# Shaping a nanobody against peroxynitrite isomerase

The target is a peroxynitrite isomerase from Kineosporiaceae, or possibly one domain of it.

Target sequence: MPLAWLIGRWEGAGVVGYPTIESANFGQEVEFRHDGRPFLHYRSQAWELDGAGNRVRPLASETGFWRPGENGDLEVLLTHPTGYVEIYVGSVEGPRVNLHTDMVARTPTAKEYTAAQRMYGLVESDLMWVMDMAAVGQPMQSHASAQLKRVE

Starting nanobody: QVQLQESGGGLVQPGGSLRLSCAASGFTFKNYGMSWVRQAPGEGREWVSYISFNGNIIYYADSVKGRFTIARDNVKNTLYLLMDSLKSDDTAVYYCARPARPNYLAIKGFGIGVWGQGTQVTVSS

Computed backbone of the complex, before any changes:
């Protein structure tokens, strides 16, 4: 299983921003589960943090499946309560994943969102990730990143 | 042009203290998290500490936790590293580092894009 290093529960914190929003700190919980079938069940939930580290309000959540293929190929299917469905394609090499959107679909009431790129990696046993996105009239540019420690 | 200029290094005896500073210019300092990274002679670079754009998220490498304190001043555009209880293993060039992009955590070598010129810290009798 090329994604075995992701399996478990992860908790940590990150930074988020974009030209249309004020920068903030967020906390995040991530889970990858495996039930013996050739994919991982993925969920993520985030919340904004105040200066003392307390959760002040929910932020993004997403859920879906990470589907490893042949020769390090990777597909990720995600759904979002904000009205998006995404298909990512990319690759896994050791403890490093690179993804870019193949397709973004949105509901009629969702804000404009066209594309994203993500990188995930293990660094000294911590799960690190970064995300760039193109949305709300802005070109592809940095949006968020986090560091998560394994908790299970 | 982005510039990071470290200062405050020097020769110190074991058990001593130093305060490093990093003056930042050419970018909006308050929008970026910042790190300290060090490199001992003949060694690879070792991440030391990180502080988020507003100071609310702070991380330390295990090797320095409890002895080093990272801080920032977003009015003066300056990053600090207060080093206490210095050991010979702390001898290195210390670099101020910025992420490649504003919303990246640049820790443990992940996402670093800009380096300062470094300041030498030598811990020796």
């Amino acid at each position: 299983m090329p994604l075995a290093w992701l399996i478990g529960r992860w908790e940590g914190a990150g930074v988020v921003g974009y030209p249309t929003i004020e920068s903030a700190n967020f906390g995040q919980e991530v889970e990858f589960r495996h039930d013996g079938r050739p994919f991982l069940h993925y969920r993520s939930q985030a919340w904004e943090l105040d200066g003392a580290g307390n959760r002040v309000r929910p932020l993004a959540s997403e859920t879906g499946f990470w589907r490893p293929g042949e020769n390090g190929d990777l597909e990720v299917l995600l759904t979002h309560p904000t009205g998006y469905v995404e298909i990512y394609v990319g690759s896994v090499e050791g403890p490093r994943v690179n993804l870019h959107t193949d397709m973004v679909a949105r509901t009629p009431t969702a804000k404009e969102y066209t594309a994203a790129q993500r990188m995930y990696g293990l660094v000294e046993s911590d799960l690190m990730w970064v995300m760039d996105m193109a949305a709300v009239g802005q070109p592809m540019q940095s949006h968020a990143s986090a560091q998560l420690k394994r908790v299970e | 042009q982005v510039q990071l200029q470290e200062s405050g290094g020097g020769l110190v005896q074991p058990g001593g203290s130093l305060r490093l500073s990093c003056a930042a210019s050419g970018f909006t300092f308050k929008n970026y998290g910042m790190s300290w990274v060090r490199q001992a002679p003949g060694e690879g670079r070792e991440w030391v500490s990180y502080i988020s754009f507003n100071g609310n998220i702070i991380y330390y490498a295990d090797s320095v936790k409890g002895r080093f304190t990272i801080a920032r001043d977003n009015v003066k555009n300056t990053l600090y590293l207060l080093m206490d209880s210095l050991k010979s293993d702390d001898t290195a060039v210390y670099y101020c580092a910025r992420p490649a992009r504003p919303n990246y955590l640049a820790i443990k070598g992940f996402g670093i894009g800009v380096w300062g010129q470094g300041t030498q810290v030598t811990v020796s009798s």

The site lies mostly on strands, around target residues Ala13 to Asn25 and Val123 to Gln147. The nanobody meets it with its CDR2 and CDR3 loops. Numbering is sequential along each chain, and every change is to the nanobody. All structures and outcomes here come from computation, with nothing measured in a lab.

## 1. Leu105Trp

Q: What does tryptophan do at CDR3 position 105?

A: Predicted binding is far weaker than for the start, our first incumbent. Leu105 rests against target Val15, Ser145, Ala146 and Gln147, with a backbone hydrogen bond to Ser145. The mutant cannot be placed reliably, perhaps because tryptophan is too bulky.

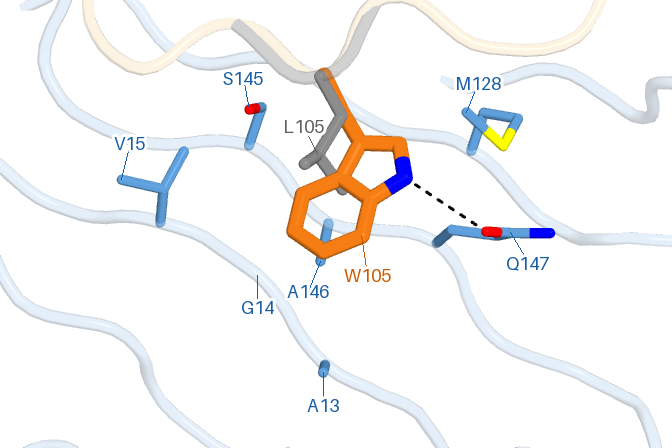
Leu105Trp near target Val15, Ser145 and Gln147, with the old side chain gray, the new orange and target residues blue. In every panel, a dashed line is a polar contact in that particular model; some don't hold up in repeat predictions, and the text doesn't count them.

## 2. Leu105Tyr

Q: How about tyrosine in place of Leu105?

A: This mutant ranks lower. Its binding geometry is also uncertain, hinting that an aromatic ring fits poorly where leucine meets the target's strands.

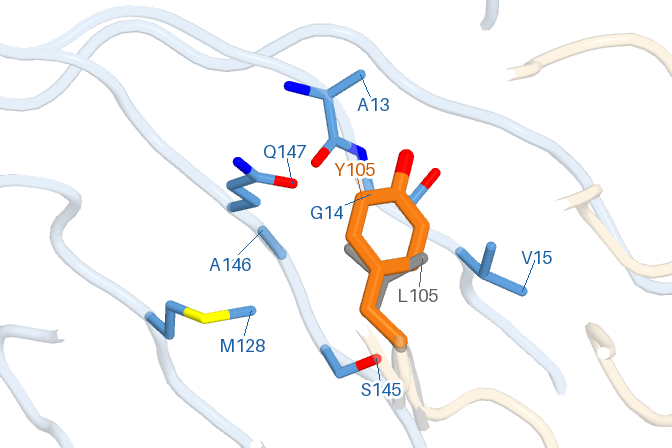
Leu105Tyr beside target Val15, Ala146 and Gln147.

## 3. Tyr59Leu

Q: Can leucine stand in for Tyr59 in CDR2?

A: The change is predicted to weaken binding. Tyrosine leans on target Gln147, which a shorter leucine might miss, though there is no dependable model of the mutant to confirm this.

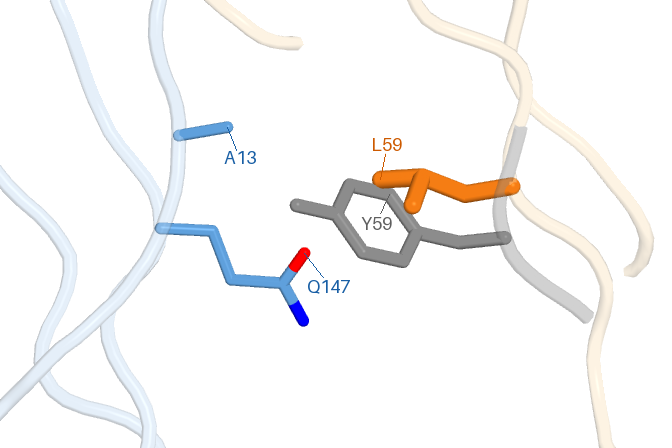
Tyr59Leu with target Ala13 and Gln147.

## 4. Ile57Leu

Q: What happens when CDR2's Ile57 becomes its isomer, leucine?

A: Predicted binding is far stronger, making this the incumbent. Both side chains cover target Ala13, Gly14 and Asn25, so those contacts alone don't explain the gain. Branching farther from the backbone may ease the fit. Elsewhere, binder Lys108 gains a hydrogen bond to target Gln147, while binder Phe110 leaves target Trp129.

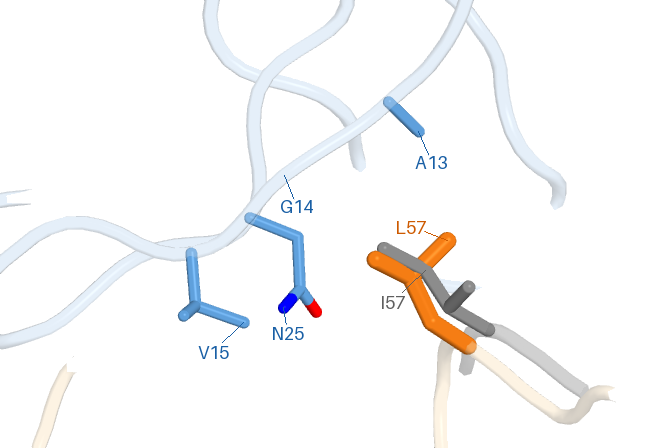
Ile57Leu against target Ala13, Gly14 and Asn25.

## 5. Leu105Tyr

Q: With Leu57 in place, how does Leu105Tyr fare?

A: It ranks far lower than the incumbent. Leucine lies along target Ser145 to Gln147, whereas tyrosine again yields no trustworthy arrangement, suggesting a problem local to this position.

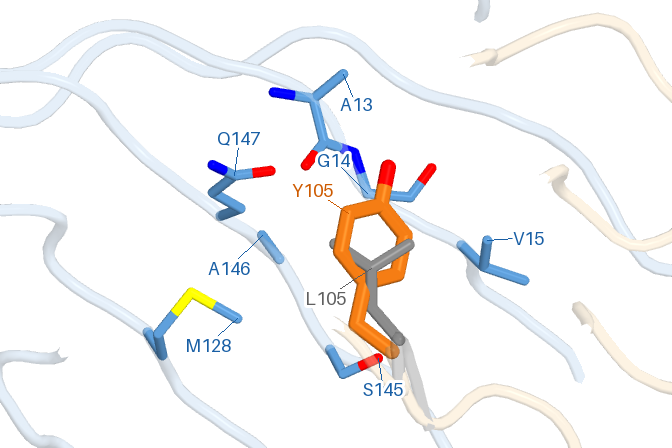
Leu105Tyr alongside target Ser145, Ala146 and Gln147.

## 6. Phe110Leu

Q: What if CDR3's Phe110 shrinks to leucine?

A: The mutant outperforms the incumbent in silico and replaces it. The ring touches target Met119, Met128 and Val130, while leucine settles against Val123 and Met128. A smaller, flexible side chain may suit this greasy patch better.

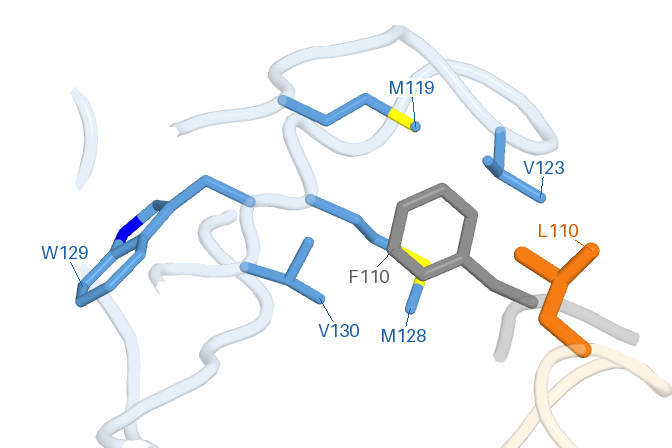
Phe110Leu among target Met119, Val123, Met128 and Val130.

## 7. Leu105Ile

Q: Does swapping Leu105 for isoleucine matter?

A: Yes, it is predicted to be very harmful. The backbone bond to target Ser145 survives, but the side chain shifts from target Gln147 toward Gly14 and Val15. Binder Lys108 also loses its bond to Gln147. Since size is unchanged, shape probably matters here too.

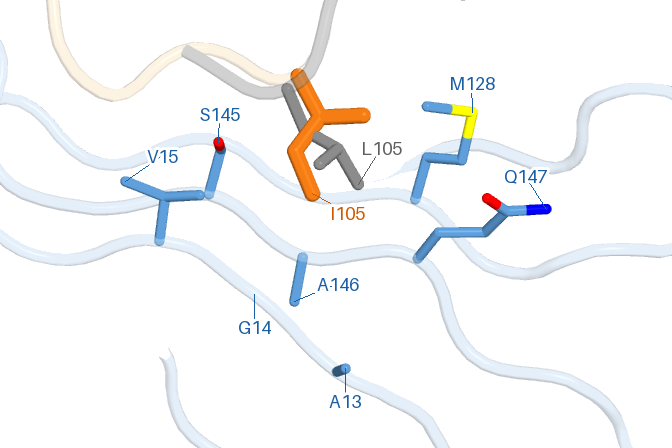
Leu105Ile with target Gly14, Val15 and Gln147.

## 8. Asn54Leu

Q: How does a nonpolar leucine do in place of CDR2's Asn54?

A: Predicted binding is much weaker. Asparagine hydrogen-bonds to target Asn25; leucine's side chain cannot, and finds no lasting partner. Binder Ser52 and Asn56 bond to Asn25 instead, apparently without compensating, and binder Arg101 loses its salt bridge to target Asp132.

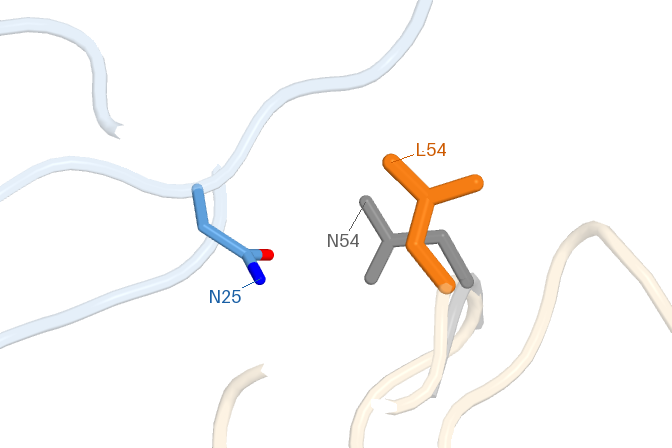
Asn54Leu next to target Asn25.

## 9. Asn56Gly and Gly111Leu

Q: What comes of pairing Asn56Gly in CDR2 with Gly111Leu in CDR3?

A: The pair ranks higher, and both changes join the incumbent. Asn56 sits against target Gly51, whereas glycine only grazes Gly51 and Asn25. Position 111, previously without a stable contact, now reaches target Val130.

Binder Ser52 and Tyr104 gain hydrogen bonds to target Asn25 and Asp132 respectively, while binder Arg101 loses its salt bridge. Added hydrophobic contact may help, but neither change can be credited alone.

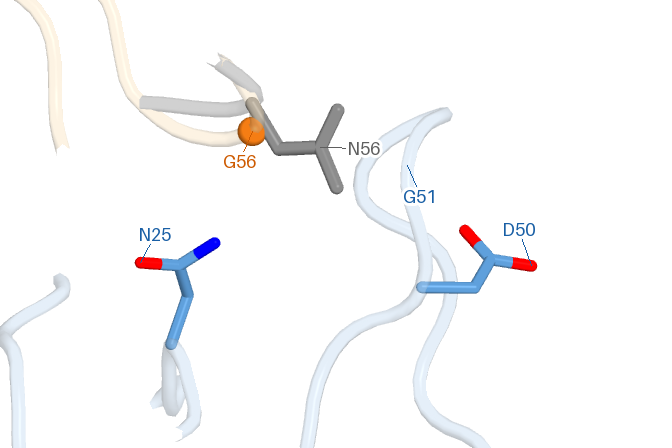
Asn56Gly near target Asn25, Asp50 and Gly51.

## 10. Pro102Ala

Q: What is the effect of alanine at Pro102 in CDR3?

A: It underperforms in silico. Either residue bonds through its backbone to target Ser142, and binder Lys108 even gains a salt bridge to target Glu124. The contacts don't explain the drop; proline may help hold the loop's shape.

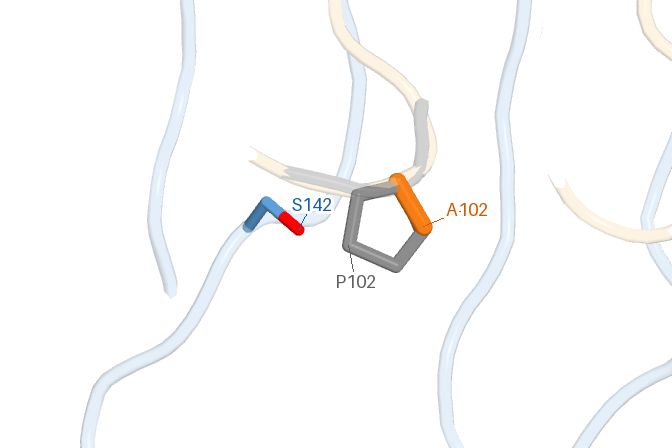
Pro102Ala beside target Ser142.

## 11. Phe53Pro and Asn103Gly

Q: How do Phe53Pro in CDR2 and Asn103Gly in CDR3 perform together?

A: They are predicted to weaken binding sharply. Position 53 trades target Ala24 for Val15 while staying on Ser23. Gly103 keeps backbone bonding to target Ser145, but gives up asparagine's contacts with Val16, Gly17 and His143, including a hydrogen bond to Gly17's backbone. Either change, or both, could be responsible.

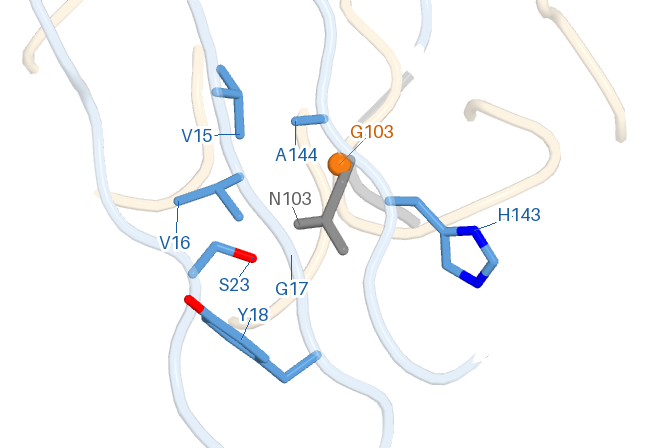
Asn103Gly with target Val16, Gly17 and His143.

## 12. Asn54Thr

Q: Can polar threonine take over from Asn54?

A: The mutant ranks lower. Threonine still hydrogen-bonds to target Asn25, and binder Phe53 gains contact with target Val15, so no lost interaction accounts for this. Asparagine's amide may simply offer better geometry.

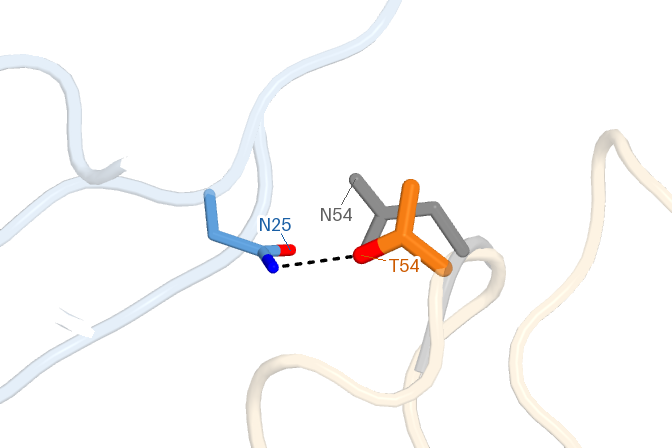
Asn54Thr facing target Asn25.

## 13. Asn103His

Q: What does histidine bring in place of Asn103?

A: It is predicted to be harmless, ranking about level, so the incumbent stays. Histidine retains target Val16, Gly17 and the backbone bond to Ser145. It loses His143 and hydrogen-bonds to Ser23 instead of Gly17, plausibly an even trade.

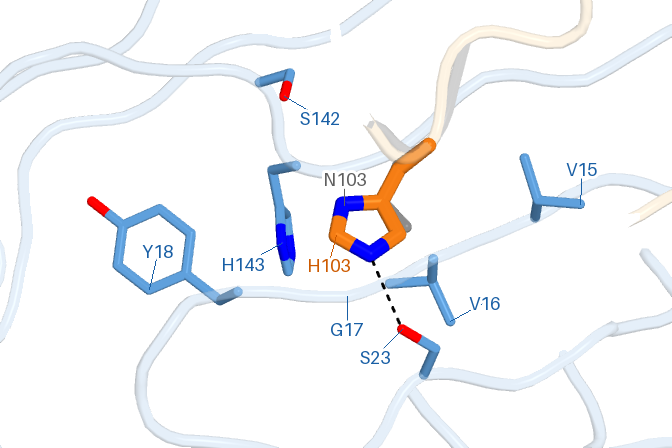
Asn103His among target Val16, Gly17 and Ser23.

## 14. Phe53Lys

Q: What if Phe53 becomes a charged lysine?

A: Predicted binding is weaker. Phenylalanine spans target Ser23 and Ala24, while lysine touches only Ser23, adding a hydrogen bond there. Binder Arg101 regains its salt bridge to target Asp132, but the ring's broad surface seems to be worth more.

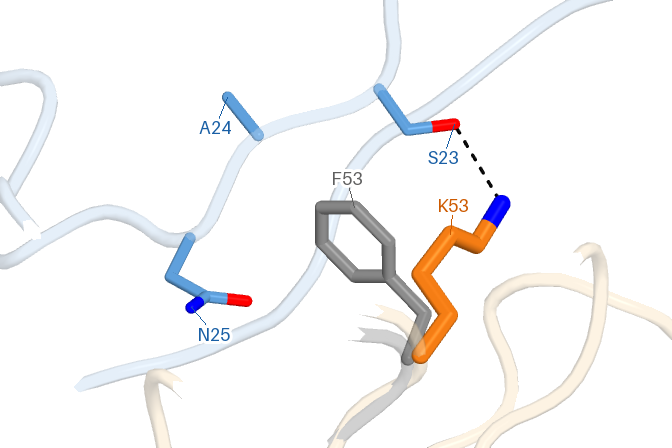
Phe53Lys by target Ser23 and Ala24.

## 15. Gly56His and Ile107Gln

Q: What follows from combining Gly56His in CDR2 with Ile107Gln in CDR3?

A: This mutant greatly underperforms in silico. Histidine makes fuller contact with target Gly51. Glutamine adds a hydrogen bond to target Gln147 but abandons isoleucine's contact with Met128. Binder Ser52 loses its bond to target Asn25, and binder Lys108 rearranges. Lost hydrophobic contact or crowding in CDR2 could explain it; the changes aren't tested separately.

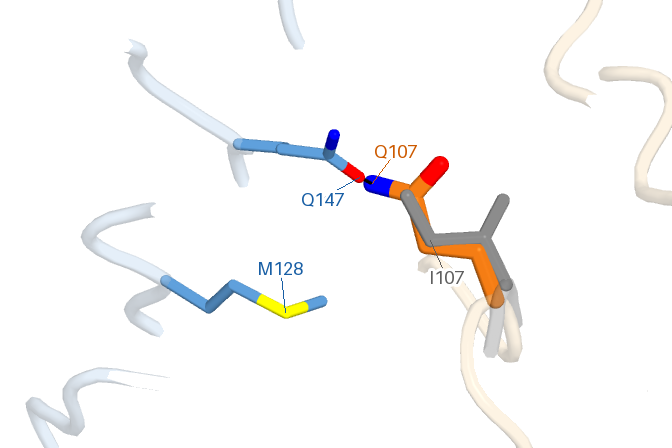
Ile107Gln with target Met128 and Gln147.

## What this target wants

The best design carries Asn56Gly, Ile57Leu, Phe110Leu and Gly111Leu. It ranks far higher than the start, and its interface is confidently predicted.

Final sequence: QVQLQESGGGLVQPGGSLRLSCAASGFTFKNYGMSWVRQAPGEGREWVSYISFNGGLIYYADSVKGRFTIARDNVKNTLYLLMDSLKSDDTAVYYCARPARPNYLAIKGLLIGVWGQGTQVTVSS

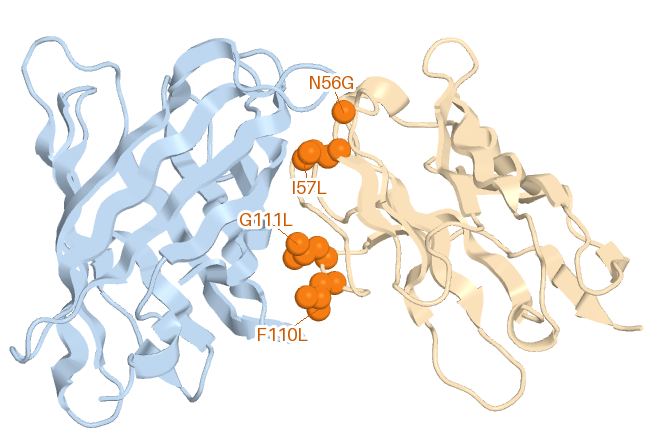
The final complex, with the target pale blue, the binder pale orange and side chains differing from the start as orange spheres.

In CDR2, the predictions favor leucine at 57 over target Ala13 and Gly14, phenylalanine at 53 across Ser23 and Ala24, and asparagine at 54 bonding to Asn25. Glycine at 56 is supported only together with CDR3's leucine at 111, which meets target Val130.

In CDR3, they favor leucine at 105 against the strands, leucine at 110 on target Val123 and Met128, and proline at 102. Position 103 accepts asparagine or histidine, and 107 may prefer to stay hydrophobic. Binder Tyr104 and Lys108, never varied, supply modelled polar links to target Asp132 and Asp126 respectively.

The predictions disfavor tryptophan, tyrosine or isoleucine at 105, leucine or threonine at 54, lysine at 53 and leucine at 59. Above all, they reward precise shape: at both 57 and 105, leucine ranks far above its own isomer.